# Editing an antibody Fv against NAD kinase

The target is NAD kinase (nadK) from Syntrophomonas wolfei subsp. wolfei.

Target sequence: MKIILVNNRFKENTEKKAQEIAGQLSALNVEVIIDNGLDEPYAGTVDFIMVLGGDGTMLRAARRYGQRAIPVLGVNMGTVGFLSNIEINELAEYLPLILREEYSLEARMMLEVAVFQQQSLLTRVFCLNELLLRSNSPRMLSFALEISGQKLEPYRGDGLIVSTTTGSTAYSLSAGGPIADPQLDAFIVTPVASHIINKRPLVVSPEREISLHLLEEREAIIGIDGQIKMDFGAENRVLIKRAPHPLLMVNLKAKPFFTSIDRSLQRQ

Starting heavy chain (HC) and light chain (LC), each numbered sequentially: VH: QVQLVQSGAEVKKPGASVKVSCKGSGYTFTGYYMYWVRQAPGQGLEWIGVIDPDSGGTTYNQKFKDRATMTVDKSISTAYMELSRLRSDDTAVYYCARGHEYETYLDYFDLWGQGTLVTVSS VL: DIVMTQSPDSLAVSLGERATINCKSSQSVLYDYDNKNYLTWYQQKPGQPPKLLIYWASYRESGVPDRFSGSGSGTDFTLTISSLQAEDVAVYHCQQYYSTPLTFGQGTKLEIK

Predicted starting complex, target first:
């Protein structure tokens, strides 16, 4: 059995713990690849991914490995979040089940984001939570949203969020978007500080294509999962689709979404 | 050994073009953005542009947009930068550099080529 | 374009003493969505390409000695060498990567007094 152990090098406690867990797994004849974020993603075949840390570390793991259809387990290391399944102090209890593959999987929709300059593809990335388009100055943006070729009335405001249902409890929520059941596949399109009357959040079929471009020259940015930043200007266009594969999240411990969201939101 | 190796020094006349090569080795060439930066004698560093070696997608500093052309040959892990209509103030050392992050071009450079001196004189 | 201004243009510091180099950006390079400063420091010795020292304003690259440290946020940044060594004689550059065009400070030449 070969696993990837994902941590964040900049959080010293997770690095030390990752080495300890890697040693424990190696003693059980499990081959361990450590991904601390500094090197390119491991390209070889693996059976399982274990993420040590909070939601931020899970987001990076999802972007790196989510399209490879590998089970991913979130292990919480002290920060309450939406994407962990077990606590670090419970890992020893659940490790036999992990090794025997005695767990269920929950699929979480991901976004595929393609950024163009004019007609040329600049980059393509995947994300678990959201794409943010926002102004990079005190001035408002004027931008166009198209859904499967259907142009909506122009937007004016600070920007726009296109999120998954998993991302509905992240930045989309702070911007006034709905909380969505993460078992649903959908886009949630949430305006950020819109100055145009009645630009409400939209819930959109995952089969749609979403396109964004600026209607006037302004400095803007695209953010991905709160972690990746790109310039966005009048010569750019972004196209958003459902990713080919969902993130396959491991479920070892029951975590009812609806009862846990009250607790998670009160702590935020 | 992870490295970027550039072509040798060149002397050109005003109005000519120059094409500098940069061969990457010891790492996955298509997995990182490639940047071009120049440094005129006694001056600071100036960014020319960035290319995604996988897609061929480019973003140029507007100052160079009409004269610079960046390309790659993936089969030999080599990037190229061609600067046309050379002027005497294009005399500089031209560097290729590799970005640290593969998901975005808004990045810092963790690996640099040795530099290529281009001298433009009549 | 974000203009990066370093100060001083040159300085001379005695061996074992502290060297301080400043870099100021014309607009903030702190991205509040991820709470990171998009600023890097390079060391460039004569006849050599730049070498990465510090990224995200304060994180030391692997293999860089502990005497190098970066600090600051937003528009004002500092590179500090706590105890100058002979091999630290170089030009030091700051670079922002908050937005394109990517821009550098003009450089600061550090010499032994």
């Amino acid at each position: 059995m070969k696993i990837i152990l994902v941590n964040n090098r900049f959080k010293e406690n997770t690095e030390k713990k990752a080495q300890e867990i890697a040693g424990q797994l190696s003693a059980l004849n499990v081959e361990v690849i450590i991904d601390n974020g500094l090197d390119e993603p491991y390209a070889g075949t693996v059976d399982f991914i274990m993420v040590l840390g909070g939601d931020g570390t899970m987001l990076r793991a999802a972007r790196r490995y989510g399209q490879r259809a590998i089970p991913v387990l979130g292990v919480n290391m002290g920060t309450v979040g939406f994407l962990s399944n077990i606590e670090i102090n419970e890992l020893a209890e659940y490790l036999p089940l992990i090794l025997r593959e005695e767990y269920s999987l929950e699929a979480r929709m991901m976004l595929e984001v393609a950024v163009f300059q004019q007609q040329s593809l600049l980059t393509r990335v995947f994300c678990l939570n959201e794409l943010l388009l926002r102004s990079n100055s005190p001035r408002m943006l004027s931008f166009a949203l198209e859904i499967s070729g259907q142009k909506l009335e122009p937007y004016r405001g600070d920007g726009l969020i296109v999120s998954t249902t998993t991302g509905s409890t992240a930045y989309s929520l702070s911007a006034g978007g709905p909380i969505a059941d993460p078992q649903l596949d959908a886009f949630i399109v949430t305006p950020v500080a819109s100055h145009i009357i009645n630009k409400r959040p939209l819930v959109v079929s995952p089969e749609r294509e979403i396109s964004l471009h600026l209607l006037e020259e302004r400095e803007a940015i695209i953010g991905i999962d709160g972690q990746i930043k790109m310039d966005f200007g009048a010569e750019n266009r972004v196209l958003i689709k459902r990713a080919p594969h969902p993130l396959l999240m491991v479920n070892l411990k029951a975590k009812p979404f609806f009862t846990s969201i009250d607790r998670s939101l009160q702590r935020q | 050994q992870v490295q970027l190796v550039q072509s040798g020094a060149e002397v050109k006349k005003p109005g000519a073009s120059v094409k500098v090569s940069c061969k990457g080795s010891g790492y996955t060439f298509t997995g990182y953005y490639m940047y071009w930066v120049r440094q005129a004698p006694g001056q600071g560093l100036e960014w020319i542009g960035v290319i995604d070696p996988d897609s061929g997608g480019t973003t140029y500093n507007q100052k160079f947009k009409d004269r610079a052309t960046m390309t790659v040959d993936k089969s030999i892990s080599t990037a190229y930068m061609e600067l046309s209509r050379l002027r005497s103030d294009d005399t500089a050392v031209y560097y290729c550099a590799r970005g640290h992050e593969y998901e975005t071009y808004l990045d810092y450079f963790d690996l640099w080529g040795q530099g290529t001196l281009v001298t433009v004189s009549s | 374009d974000i203009v990066m201004t370093q100060s001083p243009d040159s300085l001379a510091v005695s061996l074992g003493e502290r060297a301080t180099i400043n870099c100021k950006s014309s607009q903030s390079v702190l991205y509040d969505y991820d709470n990171k400063n998009y600023l890097t420091w390079y060391q460039q010795k004569p006849g050599q390409p730049p070498k990465l020292l510090i990224y995200w304003a304060s994180y030391r690259e692997s293999g860089v000695p502990d005497r190098f440290s970066g600090s600051g946020s937003g528009t004002d940044f500092t590179l500090t060498i706590s105890s100058l060594q002979a091999e630290d004689v170089a030009v030091y550059h700051c670079q922002q990567y908050y937005s394109t065009p990517l821009t550098f400070g003009q450089g600061t030449k550090l010499e032994i007094k």

All structures and binding outcomes here are computed predictions, not measurements.

## Round 1: HC E103W and LC S99D

HC E103, in CDR-H3, forms a salt bridge with target R63 and rests against V125 and I228. LC S99, in CDR-L3, only grazes target K229 and D231.

The variant is predicted to be strongly affinity-lowering, so the starting design remains the incumbent. It cannot be placed on the target reliably. Losing the salt bridge, adding bulk or putting an acid near target D231 could each be responsible.

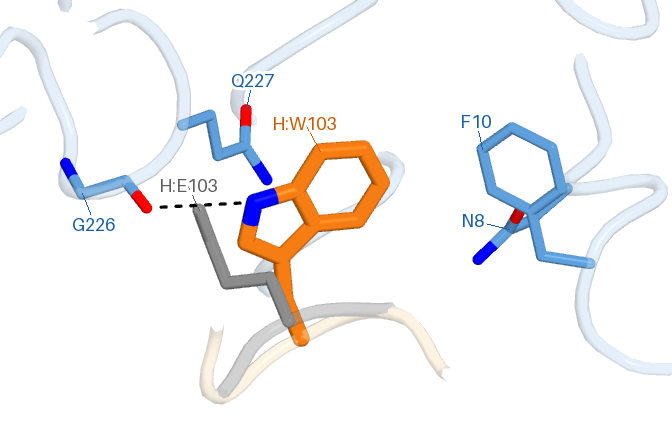
HC E103W near target N8, F10, G226 and Q227, with the old binder overlaid on the new pose (old side chain gray, new orange, target blue). Here and below, any dashes link polar atoms that lie close in one sampled model; only those that persist from model to model count as bonds in the text.

## Round 2: HC D52N and LC L102R

HC D52, in CDR-H2, brushes target L122. LC L102, in CDR-L3, makes no lasting contact.

In predicted binding, the variant is greatly improved, and both edits are carried forward. HC N52 hydrogen-bonds to the backbone of target L122, as HC Y33 now does, while LC R102 forms a salt bridge with target D231. Unlike aspartate, asparagine can donate a hydrogen bond, which may suit this strand, but neither edit can be credited alone.

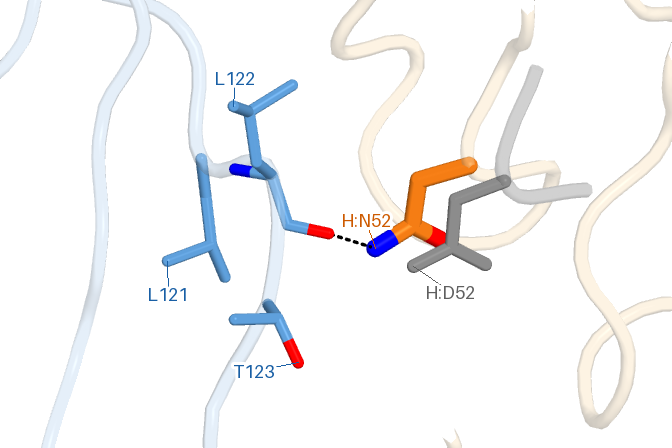
HC D52N beside target L121, L122 and T123.

## Round 3: LC R102W

This edit replaces the arginine that has just paired with target D231.

Predicted affinity goes sharply up, making this the incumbent. LC W102 has no persistent target contact, though HC Y105 now leans on target T123. The contacts hardly explain so large a gain. Perhaps burying a charge near the HC–LC junction costs more than the salt bridge returns.

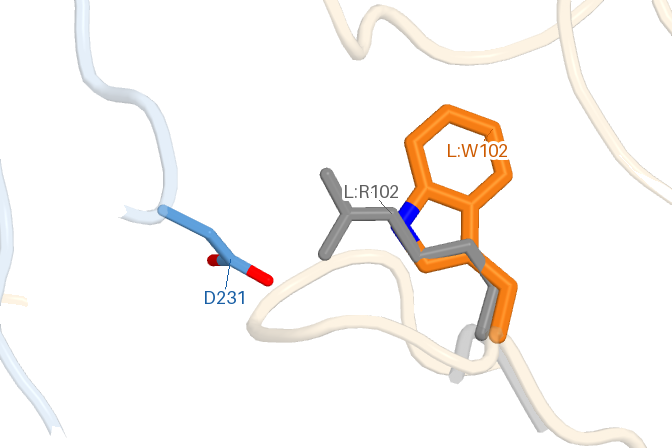
LC R102W with target D231.

## Round 4: LC T100Y and LC W102L

LC T100, in CDR-L3, hydrogen-bonds to target D231 through both backbone and side chain. LC W102, which has no steady partner, returns to leucine.

Introduced together, these edits severely compromise predicted affinity, and the incumbent stands. No dependable binding pose emerges. Tyrosine may be too long to reproduce threonine's close hold on target D231, although that edit is not isolated.

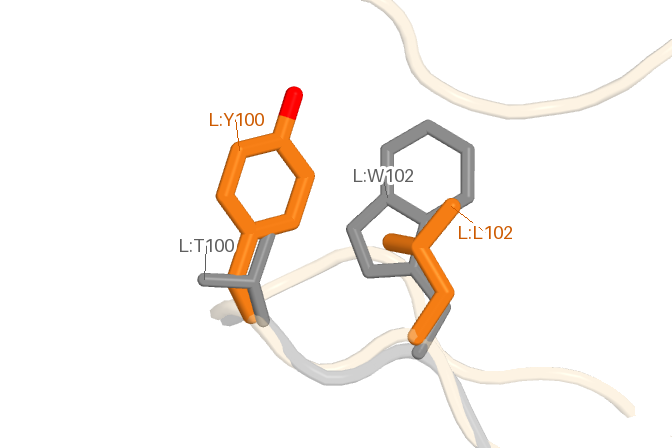
LC T100Y and W102L, with the old binder overlaid on the new pose and no target residue near enough to draw.

## Round 5: HC H100W and LC W102L

Neither HC H100, in CDR-H3, nor LC W102 consistently reaches the target.

The affinity prediction shows no real departure from the incumbent, which stays. HC W100 lies against target G37 and L38 and hydrogen-bonds to the L38 backbone, but HC T28 loses its backbone bond to target E40. Gains and losses may cancel. Leucine at LC 102 appears tolerable, pointing to LC T100Y as the likelier problem in round 4.

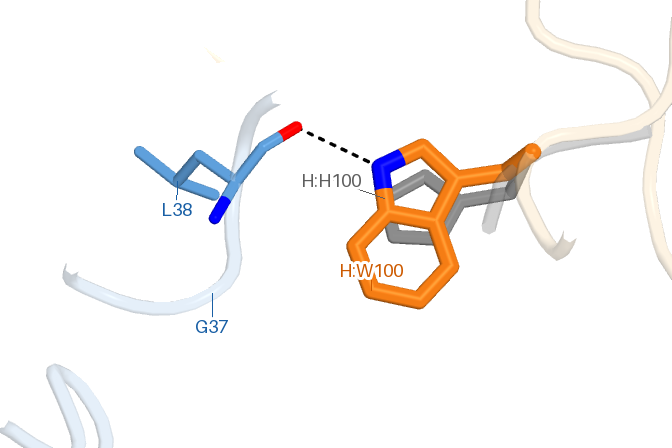
HC H100W beside target G37 and L38.

## Round 6: HC H100P and LC W102L

The same positions, both without stable target contacts, now receive proline and leucine.

This variant is classed as strongly lowering predicted affinity and is dropped. Its placement on the target is uncertain. Since it differs from the round 5 variant only at HC 100, proline is implicated, possibly because its ring distorts the base of CDR-H3.

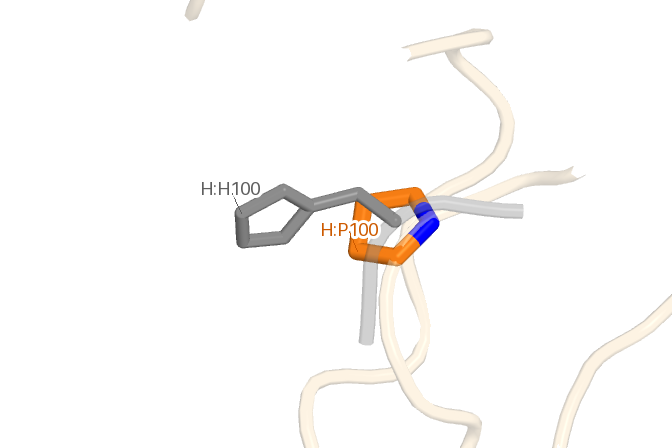
HC H100P, with the old binder overlaid on the new pose and no target residue within drawing range.

## Round 7: HC E101P and LC W102L

HC E101, the next residue in CDR-H3, has no regular target partner, and neither does LC W102.

Binding-wise, the modelled variant is slightly improved, and both edits enter the incumbent. HC P101 nestles against target E40 and P41, while LC L102 stays unengaged. HC E103 regains the salt bridge to target R63 that it lost in round 2, and HC T104 hydrogen-bonds to the backbone of target K229. Proline may steady the loop here while removing an acid near target D39 and E40, though the leucine could also contribute.

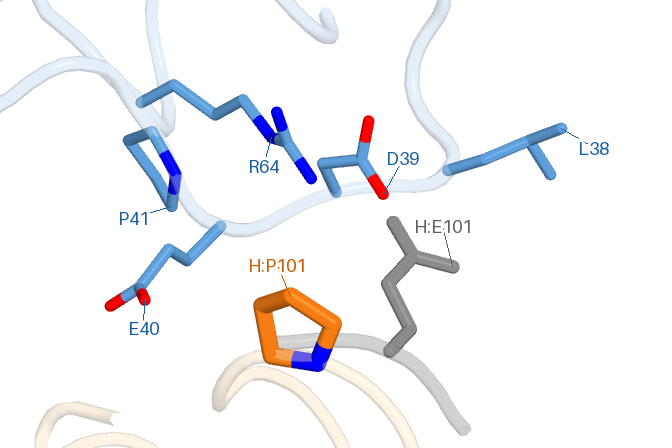
HC E101P with target L38, D39, E40, P41 and R64.

## Round 8: HC T59K

HC T59, in CDR-H2, only skims target Q117 and L122.

Predicted affinity is essentially flat, and the edit is not kept. The longer lysine hydrogen-bonds to target Q117 and lies along L122. These contacts may only just repay the cost of immobilizing a flexible side chain.

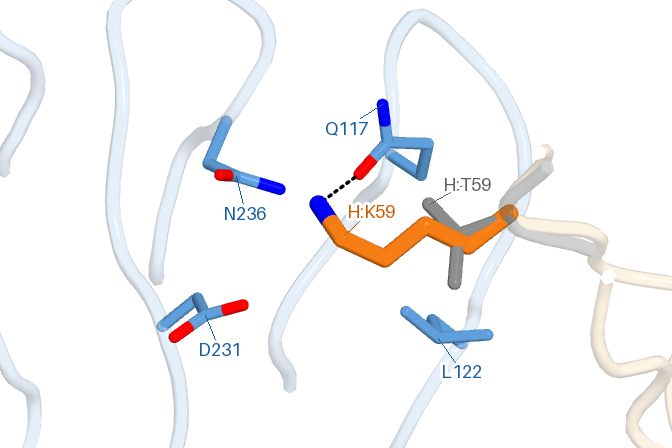
HC T59K with target Q117, L122, D231 and N236.

## Round 9: HC T58I and HC P101E

HC T58, in CDR-H2, makes glancing contact with target Q117, S120 and L122. HC P101 sits against target E40 and P41.

Once in the binder, these edits slightly weaken computed affinity, so neither is retained. The isoleucine remains peripheral, and the glutamate loses proline's packing. That loss plausibly explains the dip, but an isoleucine penalty cannot be excluded.

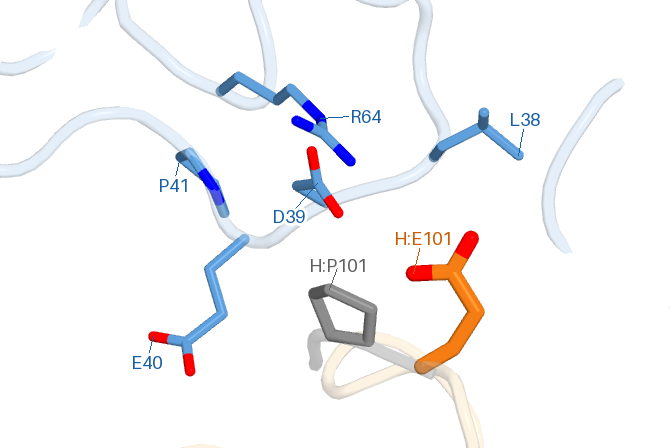
HC P101E with target L38, D39, E40, P41 and R64.

## Round 10: HC P101E and LC Y98W

HC P101 again leaves its place against target E40 and P41. LC Y98, in CDR-L3, touches target K229 and hydrogen-bonds to it through its own backbone.

Expected affinity is about level with the incumbent, which is retained. LC W98 preserves those contacts, hydrogen-bonds to target N136 and reaches I221, while HC E101 merely grazes target I228. LC Y31 loses contact with target I221, so the larger ring may partly take over a neighbour's job.

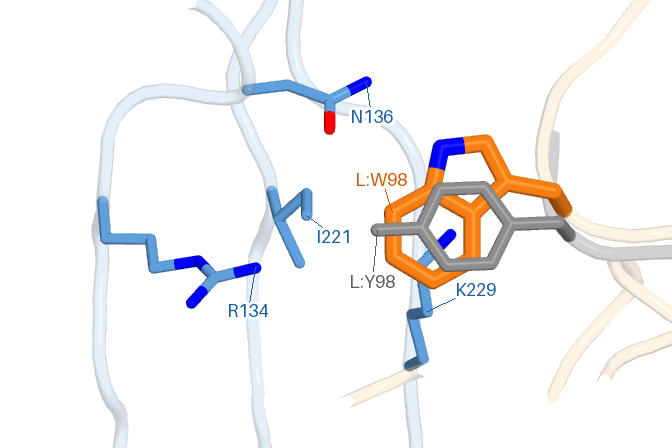
LC Y98W with target R134, N136, I221 and K229.

## Round 11: HC P101E and HC T104S

The same proline replacement accompanies an edit to HC T104, in CDR-H3, which presses on target I228 and bonds to the K229 backbone.

The pair is predicted to be affinity-preserving and is not adopted. Serine keeps the hydrogen bond but loses the packing on target I228, which HC E101 only brushes. This suggests that threonine's hydroxyl matters more than its methyl group.

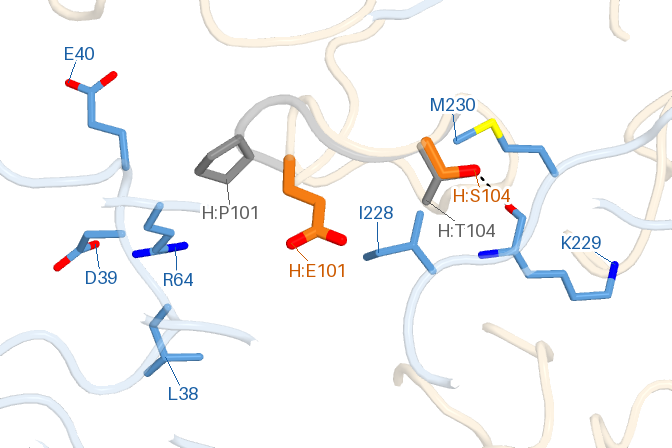
HC T104S and P101E with target residues including E40, R64, I228 and K229.

## Round 12: HC P101E and LC S99Y

The proline beside target E40 and P41 is now replaced along with LC S99, which scarcely reaches target K229 and D231.

Modelled binding is roughly unchanged, and the incumbent holds. LC Y99 spreads across target N136, E219, I221 and D231 and hydrogen-bonds to the backbones of A220 and F232. HC E101 again skims target I228. The tyrosine may offset the missing proline, but the broader footprint brings no net predicted gain.

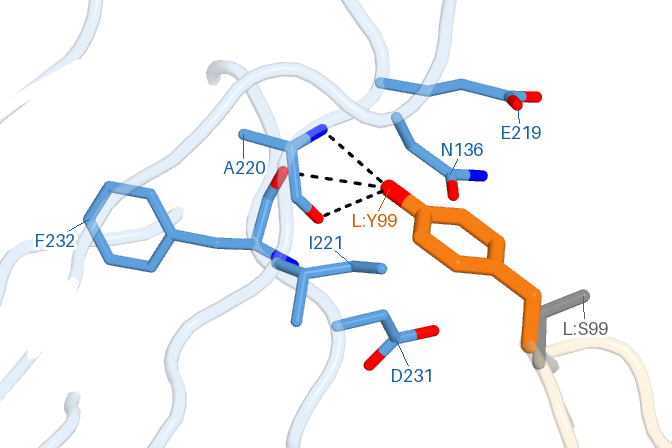
LC S99Y with target N136, E219, A220, I221, D231 and F232.

## Round 13: HC T59K and HC H100R

In the incumbent, HC T59 lightly touches target Q117 and L122, and HC H100 just reaches target L38.

Predicted affinity edges up, and both edits are carried forward. HC K59 hydrogen-bonds to target Q117 and lies against it and L122. HC R100 rests on target L38 and bonds to its backbone. Because the lysine alone was neutral in round 8, the arginine appears to make the difference, by itself or with the lysine. Its positive charge may suit this acidic target loop.

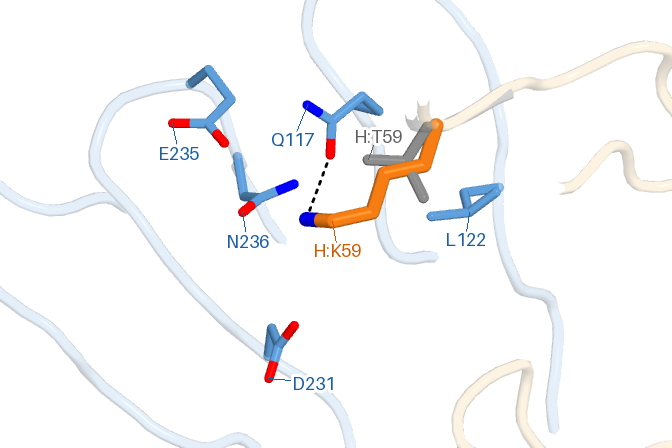
HC T59K with target Q117, L122, D231, E235 and N236.

## Round 14: HC P101N and HC E103R

HC P101 now contacts target D39 and E40. HC E103 pairs with target R63 and touches V125 and I228.

These edits leave the binder with slightly reduced predicted affinity and are discarded. HC N101 has no lasting contact. HC R103 keeps the packing and bonds to the backbone of target R63, but brings like charges together. That packing, and a new salt bridge from HC K65 to target E235, may soften the penalty.

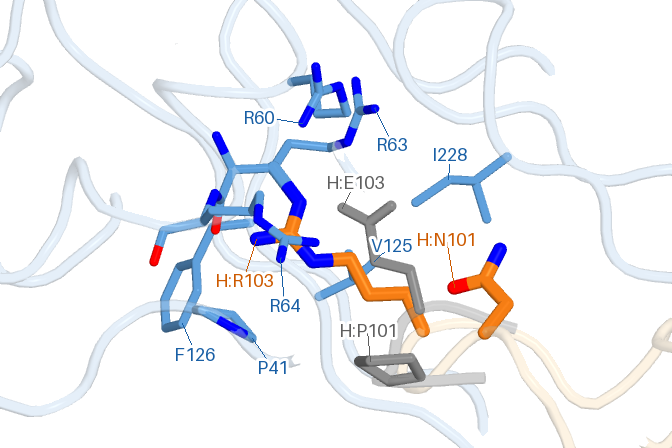
HC E103R and P101N with target residues including P41, R63, R64, V125 and I228.

## Round 15: HC K59T, HC R100H and HC P101G

HC K59 engages target Q117 and L122, HC R100 holds target L38, and HC P101 meets target D39 and E40.

The affinity prediction is a decline from the incumbent, which stays. HC T59 makes only faint contact, HC H100 touches target L38 without the hydrogen bond, and HC G101 disengages. Undoing round 13 should cost only a little, so glycine probably adds to the loss through missing packing or a looser loop.

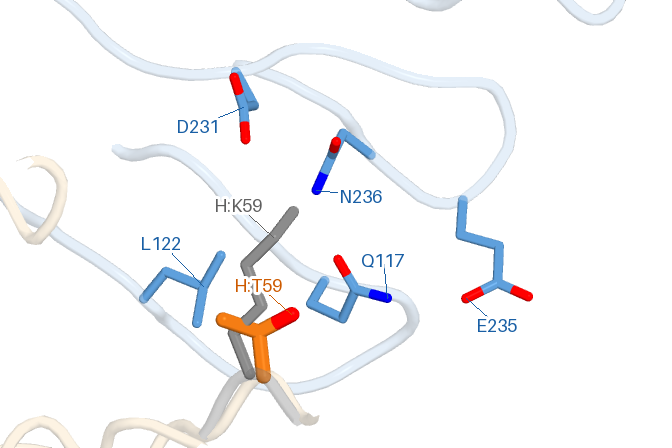
HC K59T with target Q117, L122, D231, E235 and N236.

## The resulting design

The best design comes from round 13 and carries HC D52N, T59K, H100R and E101P, with the LC back at its starting sequence. It is predicted to bind far better than the start, with a confidently modelled interface.

Final sequences: VH: QVQLVQSGAEVKKPGASVKVSCKGSGYTFTGYYMYWVRQAPGQGLEWIGVINPDSGGTKYNQKFKDRATMTVDKSISTAYMELSRLRSDDTAVYYCARGRPYETYLDYFDLWGQGTLVTVSS VL: DIVMTQSPDSLAVSLGERATINCKSSQSVLYDYDNKNYLTWYQQKPGQPPKLLIYWASYRESGVPDRFSGSGSGTDFTLTISSLQAEDVAVYHCQQYYSTPLTFGQGTKLEIK

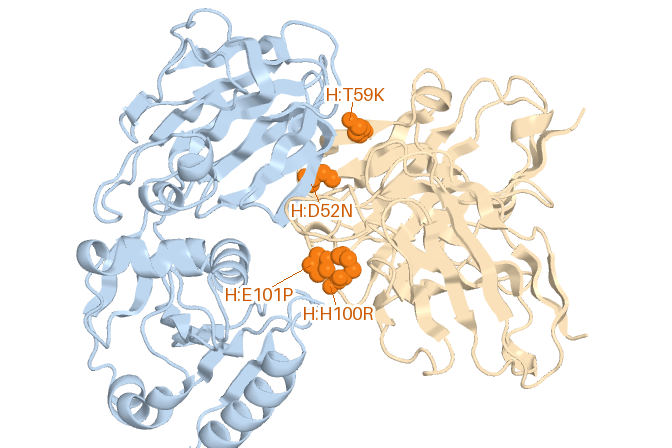
The final complex, with the target pale blue, the binder pale orange and side chains that differ from the start as orange spheres.

## What this target wants

The predictions favor an interface centred on target I228 to D231, held by HC T104, Y105 and L106 and by LC Y98 and T100. Small hydroxyl side chains appear to suit HC 104 and LC 100, and either tyrosine or tryptophan fits LC 98. Acids at HC 103 and LC 32 meet target R63 and R134, respectively.

Around that centre, the favored combination has an amide at HC 52 for the target L122 backbone, with arginine at HC 100 and proline at HC 101 for the target loop from L38 to E40. Lysine at HC 59 fits but gains nothing alone. Most of these preferences are inferred from combined edits.

The predictions argue against arginine at LC 102 and proline at HC 100 and, less directly, against glycine at HC 101, tyrosine at LC 100 and the pairing of HC E103W with LC S99D. Extra contacts, even a salt bridge, do not guarantee better predicted binding.